# Side-chain substitutions in a minibinder against a PadR regulator

A glutamate on one helix of the target, a PadR-family transcriptional regulator from Geoglobus acetivorans, formed hydrogen bonds with the backbone near the start of a 72-residue helical minibinder.

Target sequence: MSDALKGMLKLLILRELESGEATGYELIERIGRIVSKKPSPGSVYPLLNELHDRGFLEVSVRGNRKIYSLSTKGKRALEELKERERMLILDKIRFLMEAGILSGESVDEAVTFVMERREKRWELFRIKNWFRLQEAILKAYRKNPEKTERAVEDAIRMFEAVGDSEGGKHEEV

Starting binder sequence: MKFKIVKELFSDEFIQILSFWTGLDLFEFLFYRAEAKGDPERLRKIKPLVRKAMKSKEFKESEKDHKEFFGR

Computed backbone of the complex, before any changes:
Amino acid sequence: MSDALKGMLKLLILRELESGEATGYELIERIGRIVSKKPSPGSVYPLLNELHDRGFLEVSVRGNRKIYSLSTKGKRALEELKERERMLILDKIRFLMEAGILSGESVDEAVTFVMERREKRWELFRIKNWFRLQEAILKAYRKNPEKTERAVEDAIRMFEAVGDSEGGKHEEV
Amino acid sequence: MKFKIVKELFSDEFIQILSFWTGLDLFEFLFYRAEAKGDPERLRKIKPLVRKAMKSKEFKESEKDHKEFFGR
């Protein structure tokens, strides 16, 4: 497993535990919904042990199960990573300003846009089959853009109705 | 030492993935703003920079890692 993939898996573990404690099994299942190849227990449990040994996770035992949670150092790691990402954005903005593409008055708007999209991306990654859906839409669009637009409109209506009960109210005029 | 915990936990290769994502989001912001303001001159400046960035070694390495992790 590459260092980039290992880092992604570490980040996913920390972010899942940010929402609350979990067992190693629950982490594997939740991460498996996000990635194309569900990680094996043989790849995840050594990372959990490493993260705990280095002070990023806390472990408690309840019955026969180990329950993992984010330590104070683990929370600080996520906060520090967010700041590192902000600096990556600012470095790129600096380049764009020097190139005459972005003005100084647009900096706050650009940083806000990118940081908000970053958070939304992580939320969307938790949706089972999110990447499979994106691939399907793109393939359909390349074949027939007009039909794909209609299918997307239908899907939007389906999502907007998710909160409605079956046989629910319909506005008819 | 700045970002001490991040450097302890994450490799430079991982940070390059984050840089790749922030770059993509920033390109999207630039297109969004150019379209909203009806500013074809800004769009004309942005397109060559995006093309050059997409041909870079850093972009191609990050795209490969992204595809491996997410299957795309």
């Amino acid at each position: 497993m590459s260092d980039a993939l290992k880092g992604m898996l570490k980040l996913l573990i920390l972010r899942e535990l940010e929402s609350g404690e979990a067992t190693g099994y629950e982490l594997i299942e939740r991460i498996g919904r996000i990635v194309s190849k569900k990680p094996s227990p043989g790849s995840v449990y050594p990372l959990l042990n490493e993260l705990h040994d280095r002070g990023f996770l806390e472990v408690s035992v309840r019955g026969n199960r180990k329950i993992y949670s984010l330590s104070t150092k683990g929370k600080r790691a996520l906060e520090e990573l967010k700041e590192r990402e902000r600096m990556l954005i600012l470095d790129k903005i600096r380049f764009l300003m020097e190139a005459g593409i972005l003005s100084g008055e647009s900096v706050d708007e650009a940083v806000t846009f990118v940081m908000e999209r970053r958070e939304k991306r992580w939320e969307l990654f938790r949706i089972k089959n999110w990447f499979r859906l994106q691939e399907a839409i793109l393939k359909a669009y390349r074949k027939n853009p007009e039909k794909t637009e209609r299918a997307v409109e239908d899907a939007i209506r389906m999502f907007e109705a998710v909160g409605d009960s079956e046989g629910g109210k319909h506005e008819e005029v | 030492m700045k970002f001490k915990i991040v450097k302890e936990l994450f490799s430079d290769e991982f940070i390059q993935i984050l840089s790749f994502w922030t770059g993509l989001d920033l390109f999207e912001f630039l297109f969004y703003r150019a379209e909203a303001k009806g500013d074809p001159e800004r769009l004309r400046k942005i397109k060559p920079l995006v093309r050059k960035a997409m041909k870079s070694k850093e972009f191609k390495e990050s795209e490969k890692d992204h595809k491996e992790f997410f299957g795309r």

That glutamate was target E80. Each mutant was built on the current lead, the best design up to that point, and compared with it. All structures and binding effects were computed, and only experiments could confirm them.

## 1. T22I+L49Y+R72Y

Introducing T22I+L49Y+R72Y raised predicted binding. In binder helix 2, I22 gave up threonine's hydrogen bond to target K92 but packed against target E85, L88, I89, K92 and R118. In helix 3, Y49 added target F95 to its contact with I101, while the terminal Y72 kept target F131 and reached E135. Broader packing probably helped, although no single substitution could be credited. This mutant became the current lead.

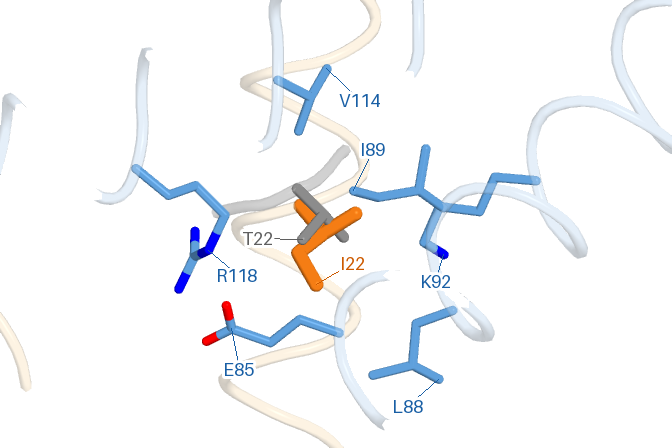
T22I, with the old side chain in gray, the new one in orange and target residues, including L88, I89 and K92, in blue. The close-ups each come from a single predicted structure, whose polar contacts are dashed; the text counts only contacts that most of the models share.

## 2. E8L+F29Q+R42Q

When E8L+F29Q+R42Q was made, modelled binding was poorer, and the mutant was dropped. In binder helix 1, L8 lost the salt bridges to target R54 and K73. In helix 2, Q29 left target E109, A110 and F113 for V114 and R117, while Q42 in helix 3 still bonded to the target backbone. The new hydrogen bonds apparently did not repay the lost charge pairing and aromatic packing.

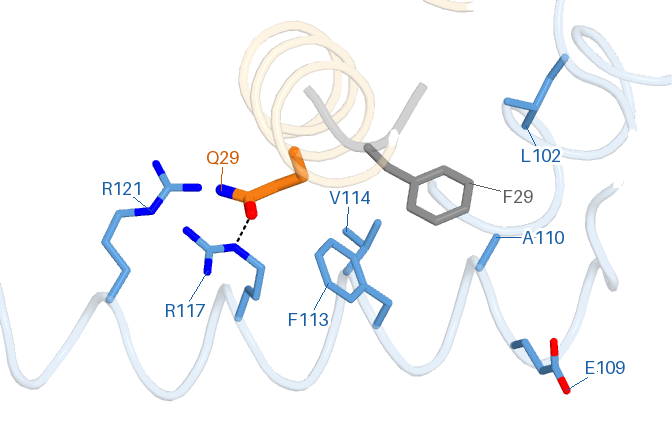
F29Q beside target E109, A110, F113, V114 and R117.

## 3. F3Y+F10Q+F69V

With F3Y+F10Q+F69V included, the binder was predicted to underperform the current lead, which was retained. Near the binder's N-terminus, Y3 lost target E80 and M87. In the loop after helix 1, Q10 bonded to the backbone of target G7 but left L11 and L81. In helix 4, the short V69 no longer reached target L9, L12 or V35. Each substitution thus removed hydrophobic contact, a plausible cause of the decline.

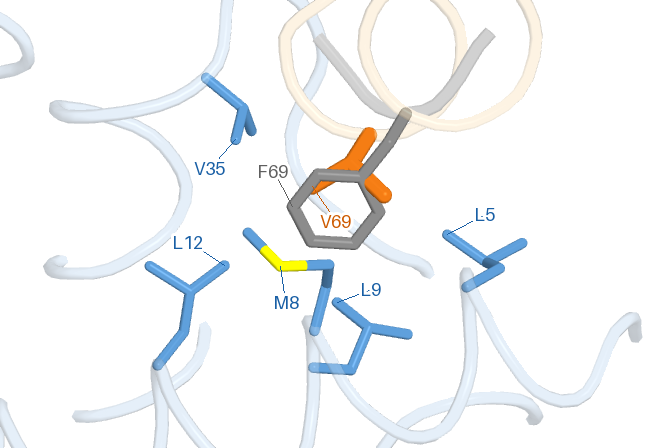
F69V among target L5, M8, L9, L12 and V35.

## 4. F14R+Y49V+F70M

Engineered into the current lead, F14R+Y49V+F70M loosened predicted binding and was set aside. In binder helix 2, R14 brought a charge to the nonpolar patch of target A4, M8 and L11, and only grazed it. Binder V49 fell almost out of reach of target F95 and I101. In helix 4, M70 kept target F131 but lost M8, I34 and F125. Aromatic rings seemed to fill these surfaces better.

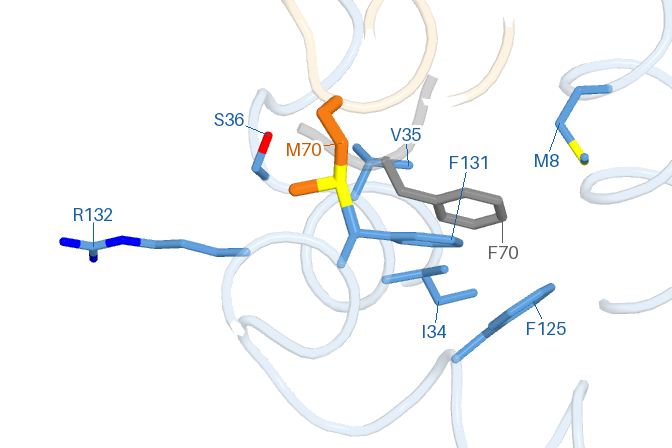
F70M near target M8, I34, S36, F125 and F131.

## 5. A36R

The A36R mutant was predicted to be on par with the current lead and was not adopted. Neither alanine nor arginine at this helix 2 position made lasting contact with the target, so the added charge presumably had little to act on.

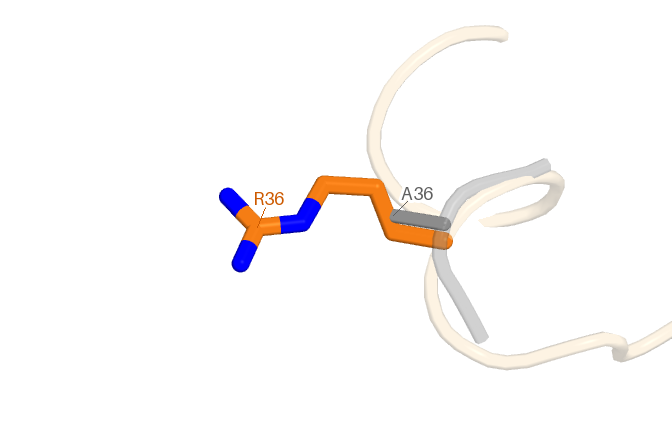
A36R, with no target residue near enough to be drawn.

## 6. F10A+L26F+F69L

For the F10A+L26F+F69L mutant, computed binding was far worse, and the current lead stood. Binder A10 lost the ring's packing against target G7, L11 and L81, and neighboring binder L9 lost its backbone hydrogen bond to target K10. In helix 2, F26 added target I89 and A110, while binder L69 lost only target V35. The loss at position 10 was the likeliest cause, although crowding by F26 could not be excluded.

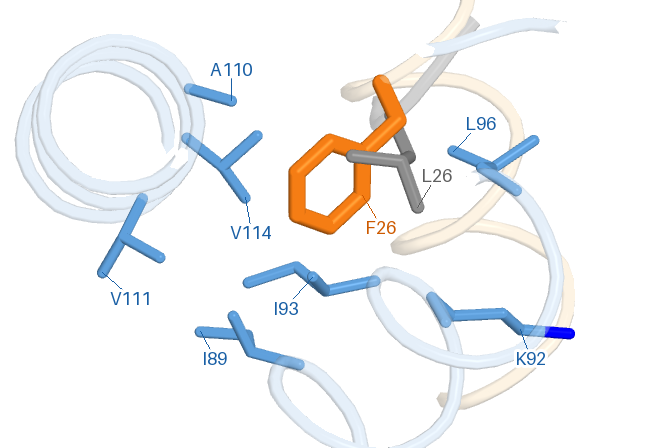
L26F among target I89, K92, I93, L96, A110 and V114.

## 7. L9V+S19Q+D25Q

Introducing L9V+S19Q+D25Q lowered predicted binding, so none was kept. In binder helix 1, V9 preserved the contacts with target K10 and F56. In helix 2, Q19 lost serine's hydrogen bonding to target K92, and Q25 exchanged salt bridges with target R118 and R121 for a hydrogen bond to R118. A neutral amide probably suited this arginine-rich stretch less well than a carboxylate.

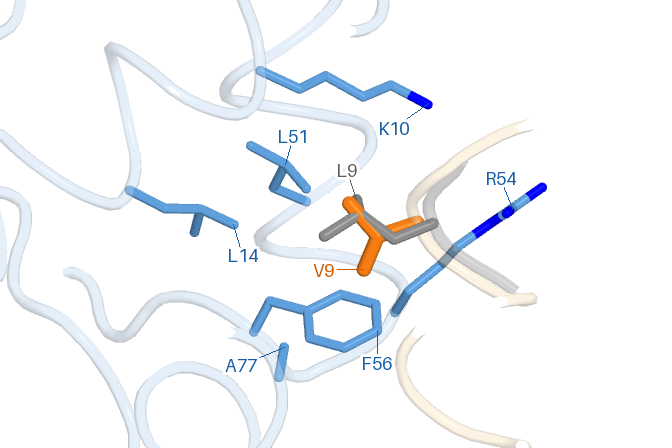
L9V near target K10, L14, R54 and F56.

## 8. I5L+W21Q+G23D

When I5L+W21Q+G23D was made, modelled binding was better. In binder helix 1, L5 traded target F56 for K73 and kept its backbone bond to target E80. In helix 2, Q21 hydrogen-bonded to target R118, which tryptophan had merely brushed, and binder D23 formed a salt bridge with target K92. Giving these basic residues polar partners plausibly explained the gain, though the effects were not separated. All three substitutions passed into the current lead.

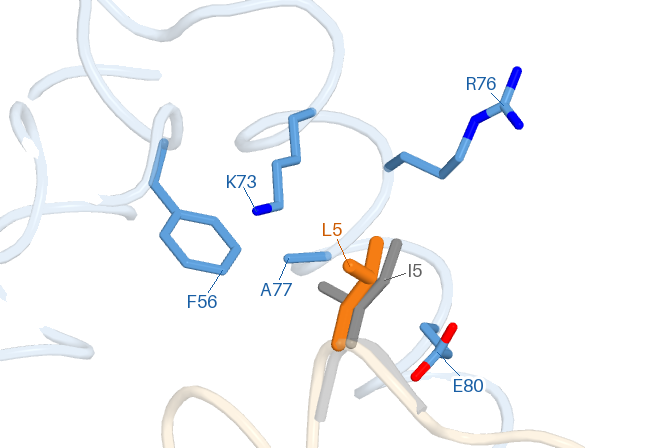
I5L beside target F56, K73, R76, A77 and E80.

## 9. L5W+F10I+S19D

With L5W+F10I+S19D included, the binder was predicted to fall far short of the current lead and was discarded. Binder W5 kept leucine's partners, and binder D19 made a salt bridge with target K92. Binder I10, however, held no stable contact, and the backbone bond from binder L9 to target K10 disappeared again. Hydrophobicity alone seemed insufficient at position 10, where isoleucine lacked the reach and flat shape of a ring.

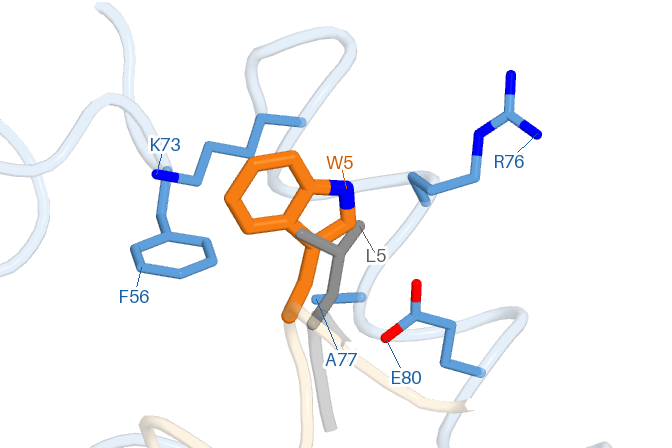
L5W beside target K73, R76, A77 and E80.

## 10. K4P

Engineered into the current lead, K4P preserved predicted binding but was not carried forward. Proline has no amide hydrogen, and binder position 4 lost its backbone bond to target E80. Proline often fits well at the start of a helix, and the neighboring backbone bonds to that glutamate may have sufficed.

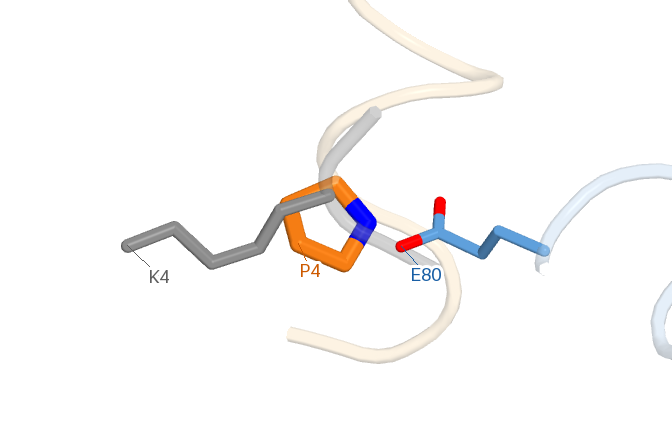
K4P next to target E80.

## 11. D65R

The D65R mutant was expected to bind about as well as the current lead, which stayed unchanged. In binder helix 4, both aspartate and arginine only skimmed target A4 and L5. Such marginal contact with uncharged residues probably explained why reversing the charge mattered little.

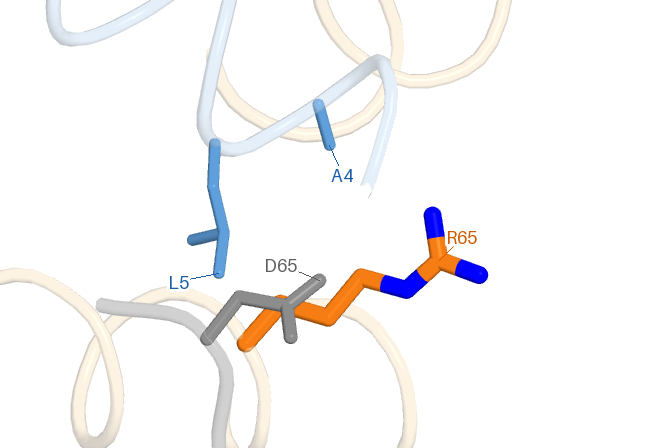
D65R near target A4 and L5.

## 12. L5Q+L9R+D25G

For the L5Q+L9R+D25G mutant, the modelled interface bound worse, and it was rejected. Binder Q5 disengaged from the target helix bearing E80. Binder R9 left target K10 and F56 and lay near the like charge of target R84. Binder G25 lost the salt bridges to target R118 and R121. Since binder F3 also shed contacts, the polar substitutions may have displaced the N-terminal segment.

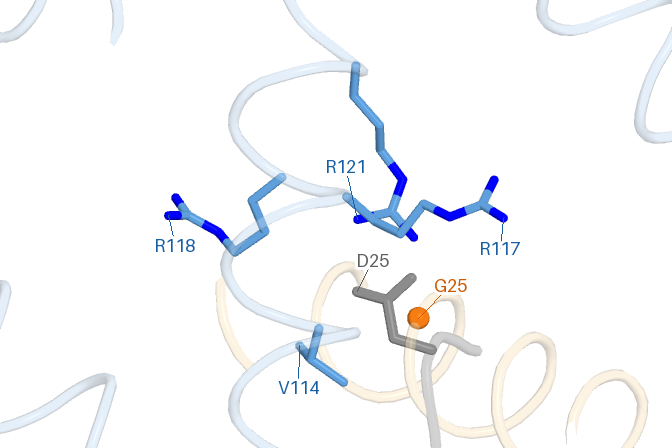
D25G facing target V114, R117, R118 and R121.

## 13. L5F+I17A+I22F

Introducing L5F+I17A+I22F reduced predicted binding, leaving the current lead in place. Binder F5 kept the same partners, but A17 in helix 2 lost target M8 and scarcely reached A4. Binder F22 exchanged target L88 and K92 for E85 and V114, and adjacent binder Q21 lost its hydrogen bond to target R118. Too little bulk at position 17, too much at 22, or both could have been responsible.

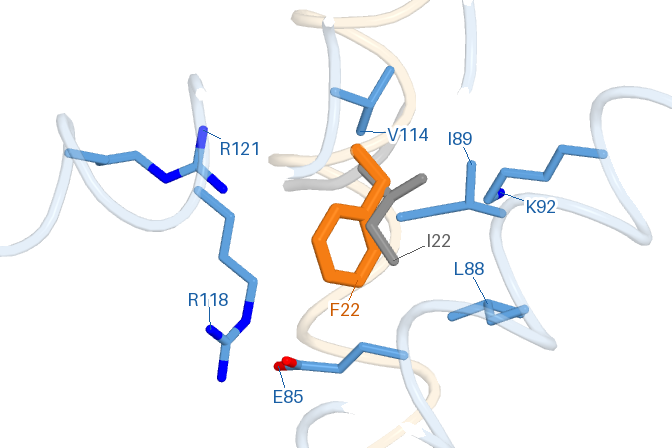
I22F among target E85, L88, I89, K92, V114 and R118.

## 14. Y32R

When Y32R was made, predicted binding improved. Tyrosine at this helix 2 position had no persistent contact, whereas arginine packed against target Y141 and formed a salt bridge with target E149. The gain belonged to this substitution alone, probably because the long, positive side chain reached an acidic partner. Although binder D25 lost its salt bridge to target R121, the mutant became the current lead.

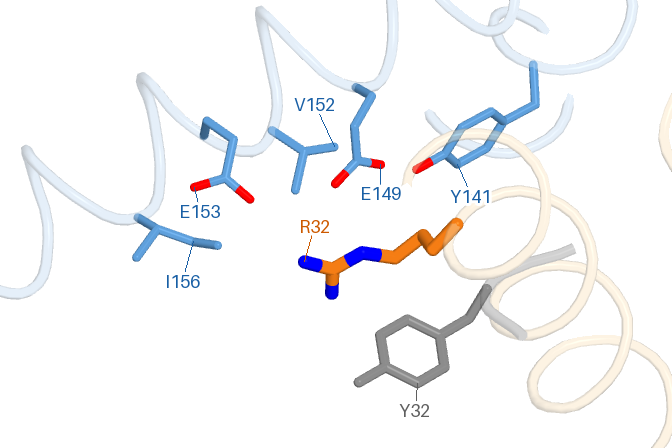
Y32R near target Y141, E149, V152 and E153.

## 15. L9H+F10M+F70I

The L9H+F10M+F70I mutant was predicted to bind more loosely than the current lead and was not kept. Binder H9 retained leucine's contacts, while binder M10 held target G7 and L11 and added K10 but missed L81. Binder I70 made a backbone hydrogen bond with target S36 but lost packing against target M8, F125 and F131. Removing the rings again seemed the likely cost.

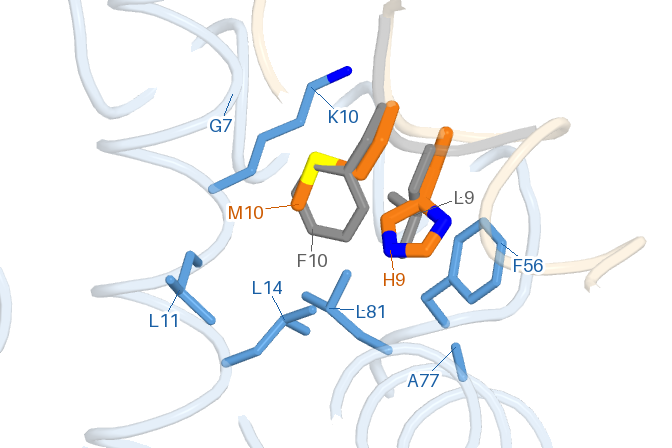
F10M and L9H near target G7, K10, L11, F56 and L81.

## The resulting design

The best design was mutant 14, which carried I5L+W21Q+T22I+G23D+Y32R+L49Y+R72Y. It was predicted to bind far better than the starting binder, and its interface was modelled with confidence.

Final binder sequence: MKFKLVKELFSDEFIQILSFQIDLDLFEFLFRRAEAKGDPERLRKIKPYVRKAMKSKEFKESEKDHKEFFGY

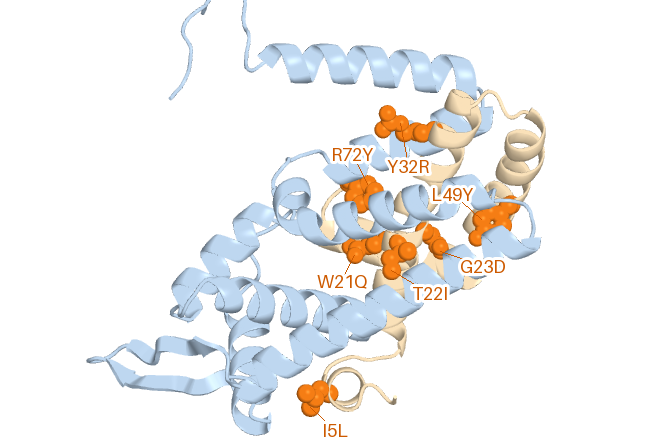
The final complex, with the target in pale blue, the binder in pale orange and the substituted side chains as orange spheres.

## What the target wanted from a binder

The predictions favored aromatic rings on the target's hydrophobic patches: binder F10 and F14 against target G7, L11 and L81, binder F69 and F70 around target M8, binder F29 on target F113, and binder Y49 and Y72 on target I101 and F131, respectively. Medium-sized aliphatic side chains suited binder positions 5, 9, 17 and 22, with the backbone of helix 1 bonded to target E80.

Around this packing, the predictions favored complementary polar groups: binder S19 and D23 for target K92, binder Q21 for target R118, binder E8 for target K73, and binder D25 for the target arginines around R117. Binder R32, paired with target E149, was the only gain traced to one substitution, and the other preferences were inferred from combined changes.

Binder positions 4, 36 and 65 tolerated the substitutions tried, without predicted benefit. The changes to avoid were those that removed the acids facing basic target residues, put polar groups on hydrophobic patches, or replaced the interface phenylalanines, especially binder F10, which lost its contacts in both of the largest predicted declines.